# Replacements in a three-stranded-and-helix minibinder against a DUF2203 family protein

An arginine marks this site: it stands where a target strand gives way to a helix, offering positive charge beside an otherwise largely greasy and neutral surface. The target is a DUF2203 family protein from Acidobacteriota, and the binder is a 68-residue minibinder. All structures and binding effects described here are computed with a model; none is measured, and whether any design binds is unknown.

Target sequence: MSRRFTLAEAGRLLPHVGRLIREAVRLKAEMAEAEALLQGVSHQITLSGGMVVDRSRALEARSQRDSSARGLKSALEKIEQTGCVVKDLDVGLVDFPTLFRGSEVYLCWKLDEPAIRFWHGVDEGFAGRKPIDQEFLDNHRGEPAK

Starting binder sequence: QIYYLFYERGGEKFVLIVEADEDKDNVTIFFRRVTTKEFPKYDDDDDDDEEFIELLKELAEMMLELFD

Co-folded model of the target and the binder:
């Protein structure tokens, strides 16, 4: 049974999750840059029939891609271990499961937002998120992981 | 020093040719479709450049996908 958070619990975890998601976003970008270098080399050789390649630079790109990929996987695993859900890694979108009037909904946070201020239903994504109001505060609860 | 790696995909043959000076940090890499000519095969696993050979194999697979 997955963990469900109160707003207070999610807020206390947010500095930790925020650091992890920022690291994951950075590692994904680094991995993509290194992969693009290798793909560019292969594409240029195909187009021109041949190319002079800096051996050390190509090996460094391969090493950085693989290292960044391992780091990204580790960061995502740590985020998942908290019980929250990464919804969009490109913008750093994270959902914290919670219970509102007995039904599971999500506390919604995006990287660089100063606090968790929105929620949405299971079928509503970022675009359908609603402000946390007093009705929500009075009727939501958490539940520890099993 | 010249390395040859040979590939076959979809009934077509390809060669990866790597020309390296032992003291240089640059290599010249060619990859081309071949028709009927025989080429020396590179099949030496004793080379201390194991990381580089694995990189070359990966680049060859990327290039083969571009011909698919």
């Amino acid at each position: 049974m997955s963990r469900r958070f109160t707003l207070a619990e999610a807020g206390r975890l947010l500095p930790h999750v925020g650091r992890l998601i920022r690291e994951a976003v950075r590692l994904k970008a680094e991995m993509a840059e290194a992969e693009a270098l290798l793909q560019g080399v292969s594409h240029q050789i195909t187009l021109s029939g041949g190319m002079v390649v800096d051996r050390s630079r190509a090996l460094e790109a391969r090493s950085q891609r693989d290292s960044s990929a391992r780091g990204l996987k580790s960061a995502l695993e740590k985020i998942e271990q908290t019980g929250c859900v990464v919804k969009d890694l490109d913008v750093g979108l994270v959902d914290f499961p919670t219970l509102f009037r007995g039904s599971e909904v999500y506390l919604c946070w995006k990287l660089d937002e100063p606090a968790i201020r929105f929620w949405h239903g299971v079928d509503e994504g970022f675009a359908g998120r609603k402000p946390i109001d007093q009705e929500f505060l009075d009727n939501h609860r958490g539940e520890p992981a099993k | 020093q010249i390395y040859y790696l040979f590939y076959e995909r979809g009934g077509e043959k390809f060669v990866l040719i790597v020309e390296a000076d032992e003291d240089k940090d640059n290599v010249t890499i060619f990859f081309r479709r071949v028709t009927t000519k025989e080429f020396p095969k590179y099949d030496d696993d004793d080379d201390d450049d194991e990381e580089f050979i694995e990189l070359l194999k990966e680049l060859a697979e990327m290039m083969l996908e571009l011909f698919d």

The arginine is target Arg55. In the starting model, binder Asp49 forms a salt bridge with it, and binder Asp25 pairs with it backbone to backbone. Binder strand 3 (Asn26 to Phe31) runs along target strand residues Gly50 to Val53. The binder's C-terminal helix lies against the target's helices: Leu55 meets Ala58, Leu59 and Arg62, Glu58 forms salt bridges with Arg62 and Arg65, and Met62, Met63, Leu66 and Phe67 cover the stretch from Leu38 to Thr46. Each round below is compared with the reference, the best design so far by predicted binding.

## F52V

After F52V, the binder is predicted to hold on to the target more loosely than the reference does. Residue 52 lies early in the binder's helix, where both the old phenylalanine and the new valine pack against target Arg55. The contact survives in kind, so the likely cost is size: valine offers less surface than the aromatic ring. The reference keeps Phe52.

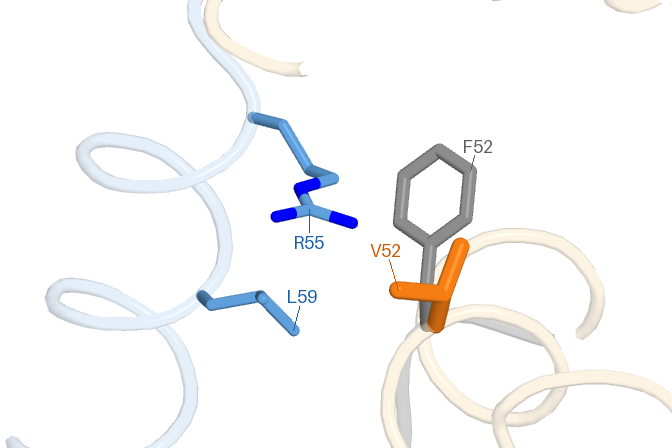
Close-up of F52V, with the old side chain in gray, the new one in orange and target residues Arg55 and Leu59 in blue. Dashes in these pictures mark polar contacts in a single prediction; the description keeps to bonds found in a majority of the models.

## D47Y

Versus the reference, D47Y is predicted to bind better. Residue 47 is in the acidic loop before the helix, and neither aspartate nor tyrosine has a steady contact with the target. The one recorded gain is elsewhere, where binder Phe52 now also packs on target Leu59. Removing one negative charge from a crowded acidic loop may help, but the contacts do not settle the reason. Tyr47 enters the reference.

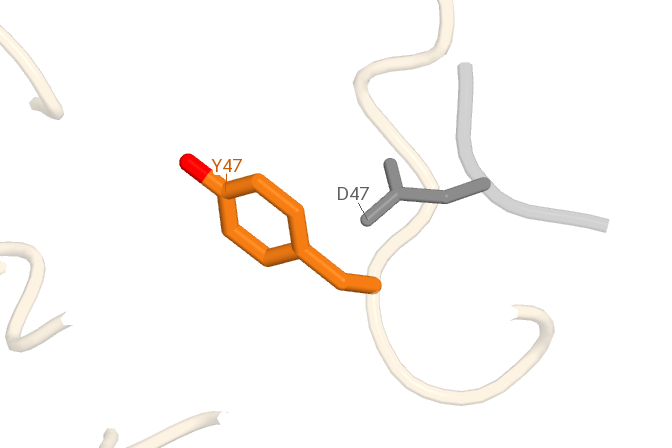
Close-up of D47Y, with the old binder laid onto the new pose and no target residue close enough to be drawn.

## F31Q

Modeling suggests that, upon F31Q, the binder loses a large amount of affinity for the target. Residue 31 ends the binder's strand 3, and its backbone hydrogen bonds with the backbone of target Gly49 both before and after. Binder Met63 even gains a backbone hydrogen bond to target Ser42. The plausible loss is the side chain's own character, since a polar amide takes the place of a large hydrophobic ring. Phe31 stays.

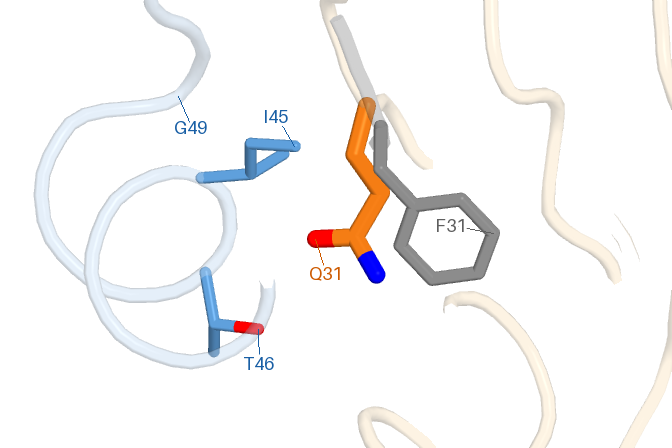
Close-up of F31Q, with target residues Ile45, Thr46 and Gly49.

## M63P

After M63P, the binder is predicted to hold on to the target far more loosely than the reference does. Met63, in the helix, packs on target Ser42 and Ile45; Pro63 has no steady contact, and neighboring Leu66 no longer packs on Thr46. New contacts from binder Arg32 to Gly49 and from Phe52 to Val53 do not make up for this. Proline fits poorly inside a helix, which probably adds to the lost packing. Met63 stays.

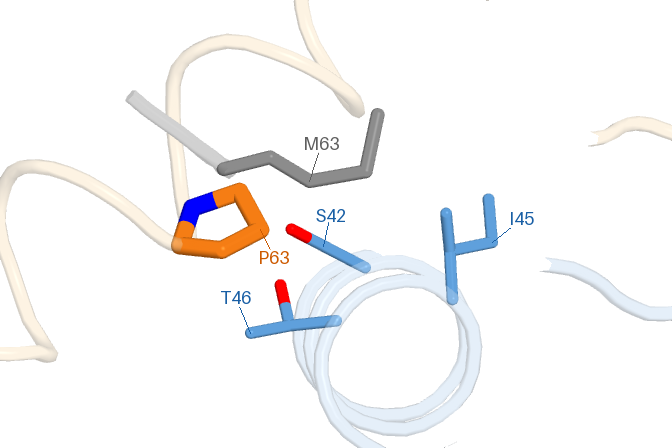
Close-up of M63P, with target residues Ser42, Ile45 and Thr46.

## F30Y

Versus the reference, F30Y is predicted to bind about equally well. Residue 30 is in strand 3 and packs on target Gly50 with either side chain. Tyrosine keeps the aromatic ring and adds only a hydroxyl, which probably explains the small effect. The replacement is not carried forward.

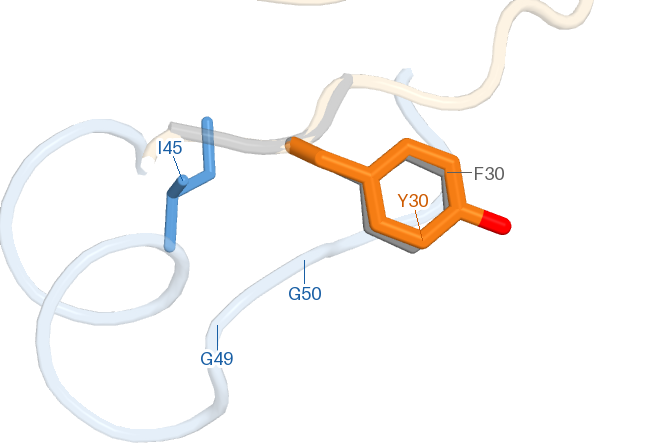
Close-up of F30Y, with target residues Ile45, Gly49 and Gly50.

## E50P/M62R/L66M

Modeling suggests that, upon E50P/M62R/L66M, the binder gains affinity for the target. Residue 50, at the start of the helix, has no steady target contact before or after. Met62 packs on target Leu38, Gln39 and Ser42; Arg62 keeps the packing on Leu38 and Ser42, hydrogen bonds to Gln39 and forms a salt bridge with Glu35, though it also sits near the like-charged Arg65. Met66 holds Leu66's contacts with His43 and Thr46 and adds Ser42.

Some contacts disappear, including the salt bridge from binder Asp49 to Arg55 and the packing of Glu51 and Phe52 on Leu59, while binder Val27 newly packs on Val53 and Arg55. The new charge pairing with Glu35 is a reasonable source of the gain, but the three replacements arrive together and their shares cannot be separated. All three enter the reference.

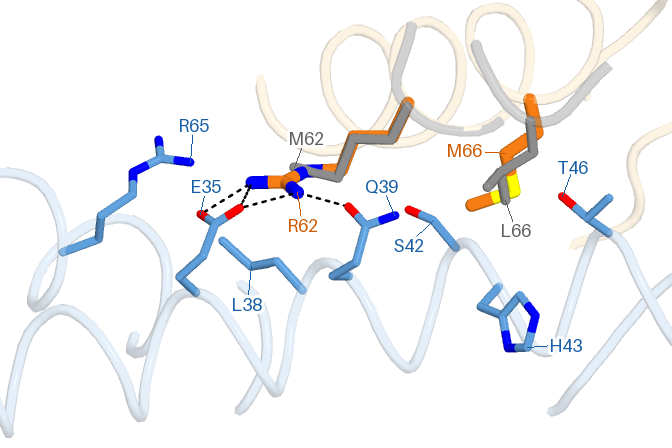
Close-up of M62R and L66M, with target residues Glu35, Leu38, Gln39, Ser42, His43, Thr46 and Arg65.

## F31W

After F31W, the binder is predicted to hold on to the target more loosely than the reference does. Trp31 keeps the backbone pairing with target Gly49 and adds packing on Ile45, Thr46 and Gly49, plus side-chain hydrogen bonds to the backbone of Ile45 and Thr46. The longer contact list does not explain the loss; tryptophan's extra bulk may carry a cost that the list does not show. Phe31 stays.

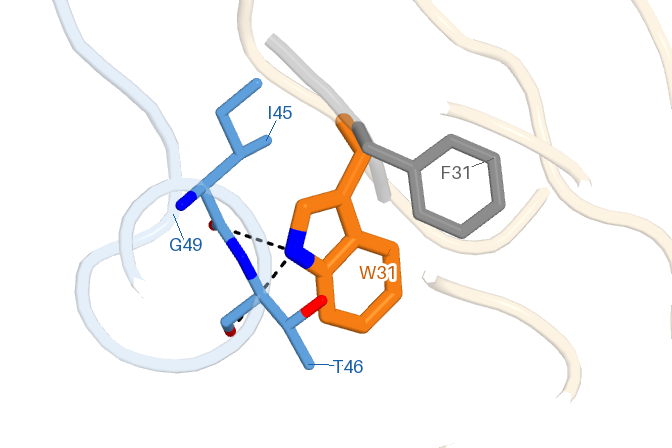
Close-up of F31W, with target residues Ile45, Thr46 and Gly49.

## E54T/L55D/M66V

Versus the reference, E54T/L55D/M66V is predicted to bind far worse. In the reference, Glu54 lightly meets target Arg62, Leu55 packs on Ala58, Leu59 and Arg62, and Met66 packs on Ser42, His43 and Thr46. The model no longer places the variant reliably, so its contacts cannot be compared. Putting a charged aspartate where leucine meets Ala58 and Leu59 is a likely contributor, though the round does not isolate it. The reference is unchanged.

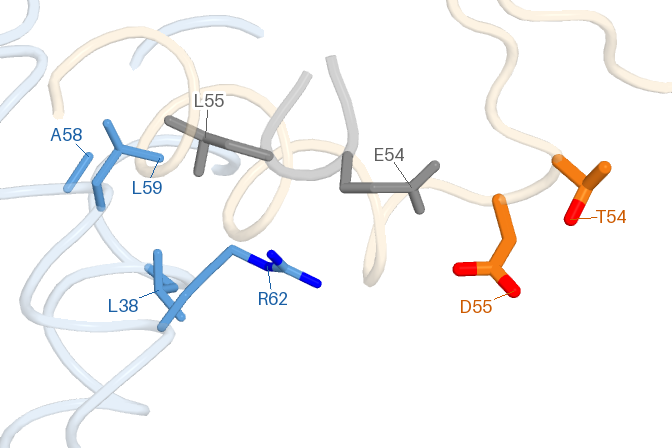
Close-up of L55D and E54T, with the variant laid onto the earlier design's pose and target residues Leu38, Ala58, Leu59 and Arg62.

## K24G

Modeling suggests that, upon K24G, the binder roughly retains its affinity for the target. Residue 24 is in the loop before strand 3, and both lysine and glycine make only slight contact with target Arg55. Binder Asp25 is no longer recorded close to the like-charged target Asp54, with no clear benefit. With so little contact at stake, a small effect is unsurprising. Lys24 stays.

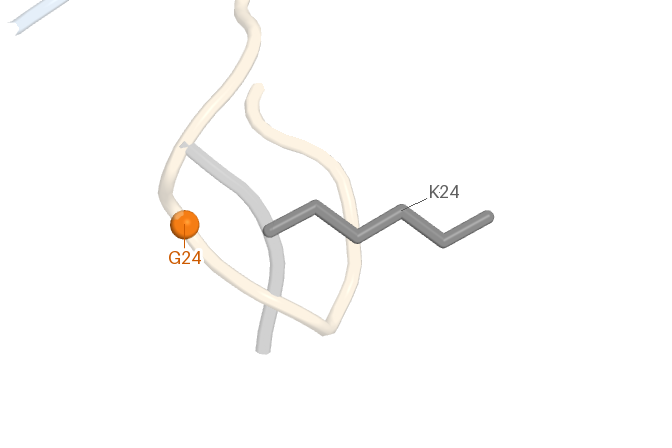
Close-up of K24G, with no target residue close enough to be drawn.

## M66S

After M66S, the binder is predicted to hold on to the target about as tightly as the reference does. Met66, near the end of the helix, packs on target Ser42, His43 and Thr46, while the much smaller Ser66 only grazes Thr46. The lost packing would suggest a penalty, and the contacts do not explain why none appears. Met66 stays.

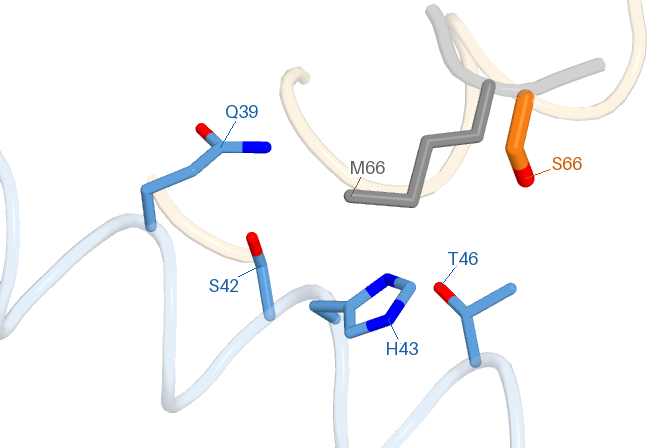
Close-up of M66S, with target residues Gln39, Ser42, His43 and Thr46.

## N26H/L59T/M66Q

Versus the reference, N26H/L59T/M66Q is predicted to bind worse. His26 keeps strand 3's packing on target Val52 and adds Asp54. In the helix, Leu59 gives up its packing on Val41, and Thr59 instead packs on Ser42, with a hydrogen bond from its backbone to that residue. Gln66 keeps only a slight contact with Thr46.

Elsewhere, the salt bridge from binder Asp49 to Arg55 returns, but Val27 loses its packing on Val53 and Arg55. Less hydrophobic surface along the helix may be the cause, although no single replacement can be blamed. The reference is unchanged.

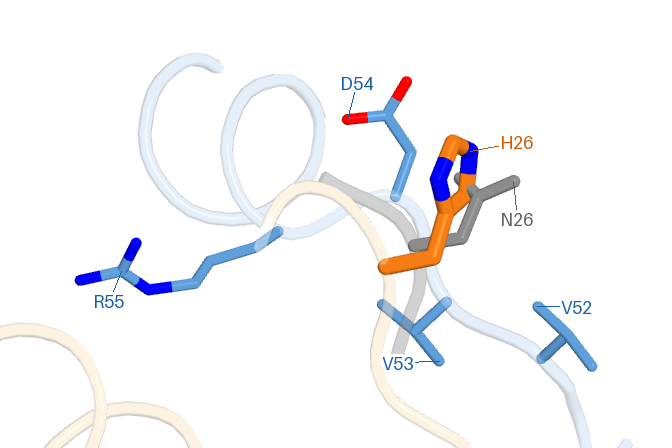
Close-up of N26H, with target residues Val52, Val53, Asp54 and Arg55.

## F52L

Modeling suggests that, upon F52L, the binder keeps about the same affinity for the target. Leu52 packs on target Arg55 as Phe52 does. Binder Asp49 regains its salt bridge with Arg55, while Val27 no longer packs on Val53. Leucine is bulkier than the valine tried here earlier, which may be enough to serve this position. Phe52 stays.

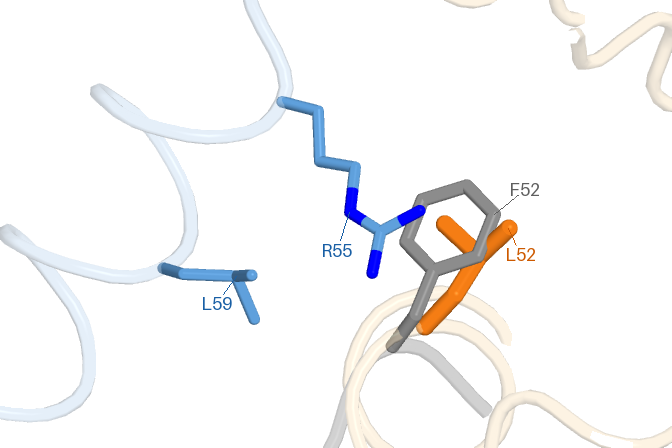
Close-up of F52L, with target residues Arg55 and Leu59.

## E51I

After E51I, the binder is predicted to hold on to the target about as tightly as the reference does. Glu51, in the first turn of the helix, makes light contact with target Leu59 and Arg62; Ile51 touches only Leu59, also lightly. Binder Asp49 again forms its salt bridge with Arg55. Trading a charge for a hydrophobic side chain probably matters little where contact is this slight. Glu51 stays.

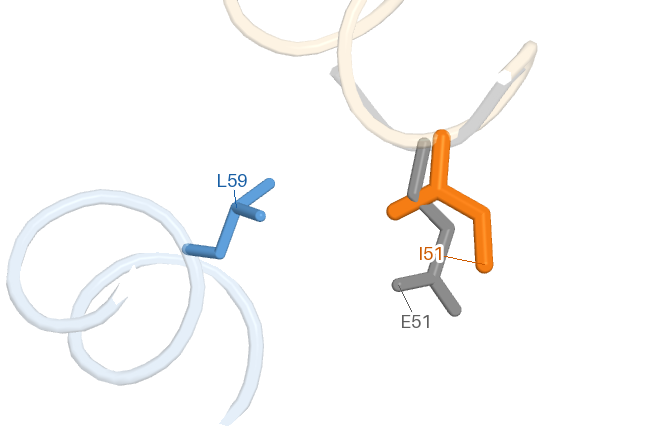
Close-up of E51I, with target residue Leu59.

## D49E/E58P/M66I

Versus the reference, D49E/E58P/M66I is predicted to bind far worse. Glu49 turns a slight contact with target Arg55 into a salt bridge, and binder Glu51 gains one with Arg62. Against that, Pro58 loses Glu58's salt bridges with Arg62 and Arg65, and Ile66 packs only on Thr46. A proline in mid-helix that also removes a paired charge is the likeliest problem, but the replacements are not tested apart. The reference is unchanged.

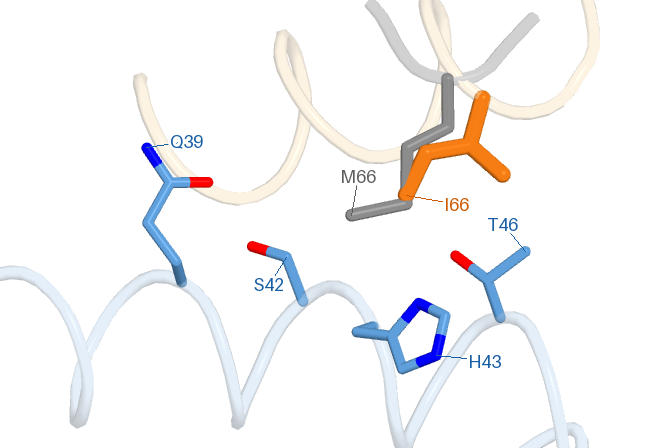
Close-up of M66I, with target residues Gln39, Ser42, His43 and Thr46.

## D25H/F31M/L55G

Modeling suggests that, upon D25H/F31M/L55G, the binder loses a large amount of affinity for the target. In the reference, Asp25 pairs with the backbone of target Arg55 and hydrogen bonds to Ser56, Phe31 pairs with the backbone of Gly49, and Leu55 packs on Ala58, Leu59 and Arg62. The variant has no reliable modelled position, so the fate of these contacts is unknown. Glycine's lack of a side chain at 55 would remove hydrophobic surface, but the loss cannot be assigned to one replacement. The reference is unchanged.

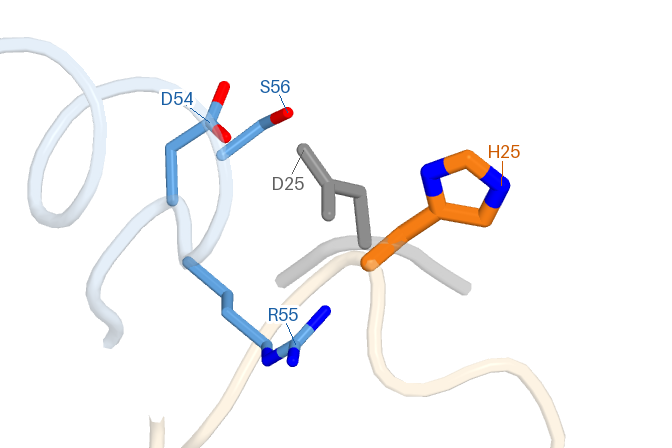
Close-up of D25H, with target residues Asp54, Arg55 and Ser56.

## F31Q in the current reference

After F31Q, now made alongside Tyr47, Pro50, Arg62 and Met66, the binder is predicted to hold on to the target far more loosely than the reference does. Gln31 again keeps the backbone pairing with target Gly49. Tyr47 and Asp49 gain polar contacts with Arg55, and Arg32 gains one with the backbone of Gly49, while Asp25 loses its hydrogen bond to Ser56 and Val27 its packing on Val53. As before, replacing a hydrophobic ring with a polar amide is the plausible cause. Phe31 stays.

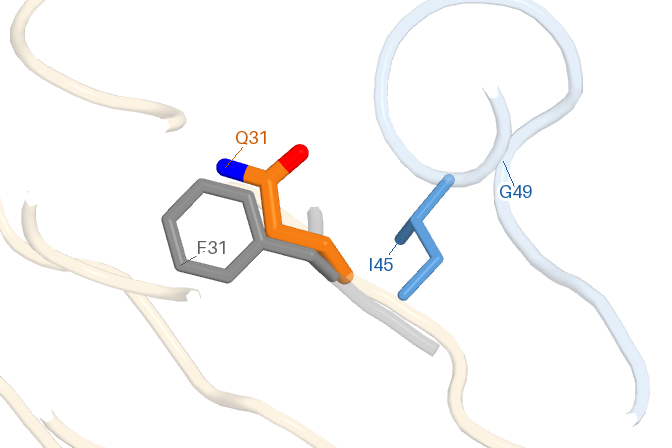
Close-up of F31Q, with target residues Ile45 and Gly49.

## The resulting design

The overall best design is the starting binder with D47Y/E50P/M62R/L66M. It is predicted to bind far better than the start, and its interface is modelled with confidence.

Final binder sequence: QIYYLFYERGGEKFVLIVEADEDKDNVTIFFRRVTTKEFPKYDDDDYDDPEFIELLKELAERMLEMFD

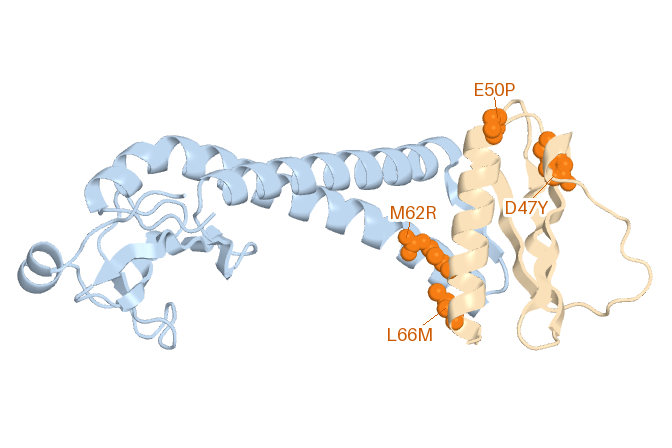
The whole final complex, with the target in pale blue, the binder in pale orange and the side chains that differ from the start as orange spheres.

## What this target wants from a binder

The predictions favor a hydrophobic strand edge beside target residues Gly49 to Val53. Binder position 31 is the most demanding: phenylalanine outperforms glutamine in two backgrounds and also tryptophan, so both polarity and extra bulk are best avoided. Position 30 accepts phenylalanine or tyrosine.

Along the helix, position 63 favors methionine against Ser42 and Ile45, and proline there is predicted to be very costly. Position 52 needs a sizeable hydrophobic side chain near Arg55: phenylalanine and leucine serve, valine less well. Leucine at 55, against Ala58 and Leu59, looks important, but aspartate and glycine there are tried only in combinations. The same doubt applies to leucine at 59 and to glutamate at 58, which pairs with Arg62 and Arg65.

Arginine at 62 suits nearby Glu35, though its benefit is not separated from that of its companions. Position 66 tolerates serine as well as methionine, so its packing seems less critical than it looks. Positions 24 and 51 touch the target lightly and tolerate change. Tyrosine at 47 helps without a steady contact, a reminder that a contact list does not capture everything. Proline is best kept out of the middle of the helix; at its start, it appears within a favorable combination.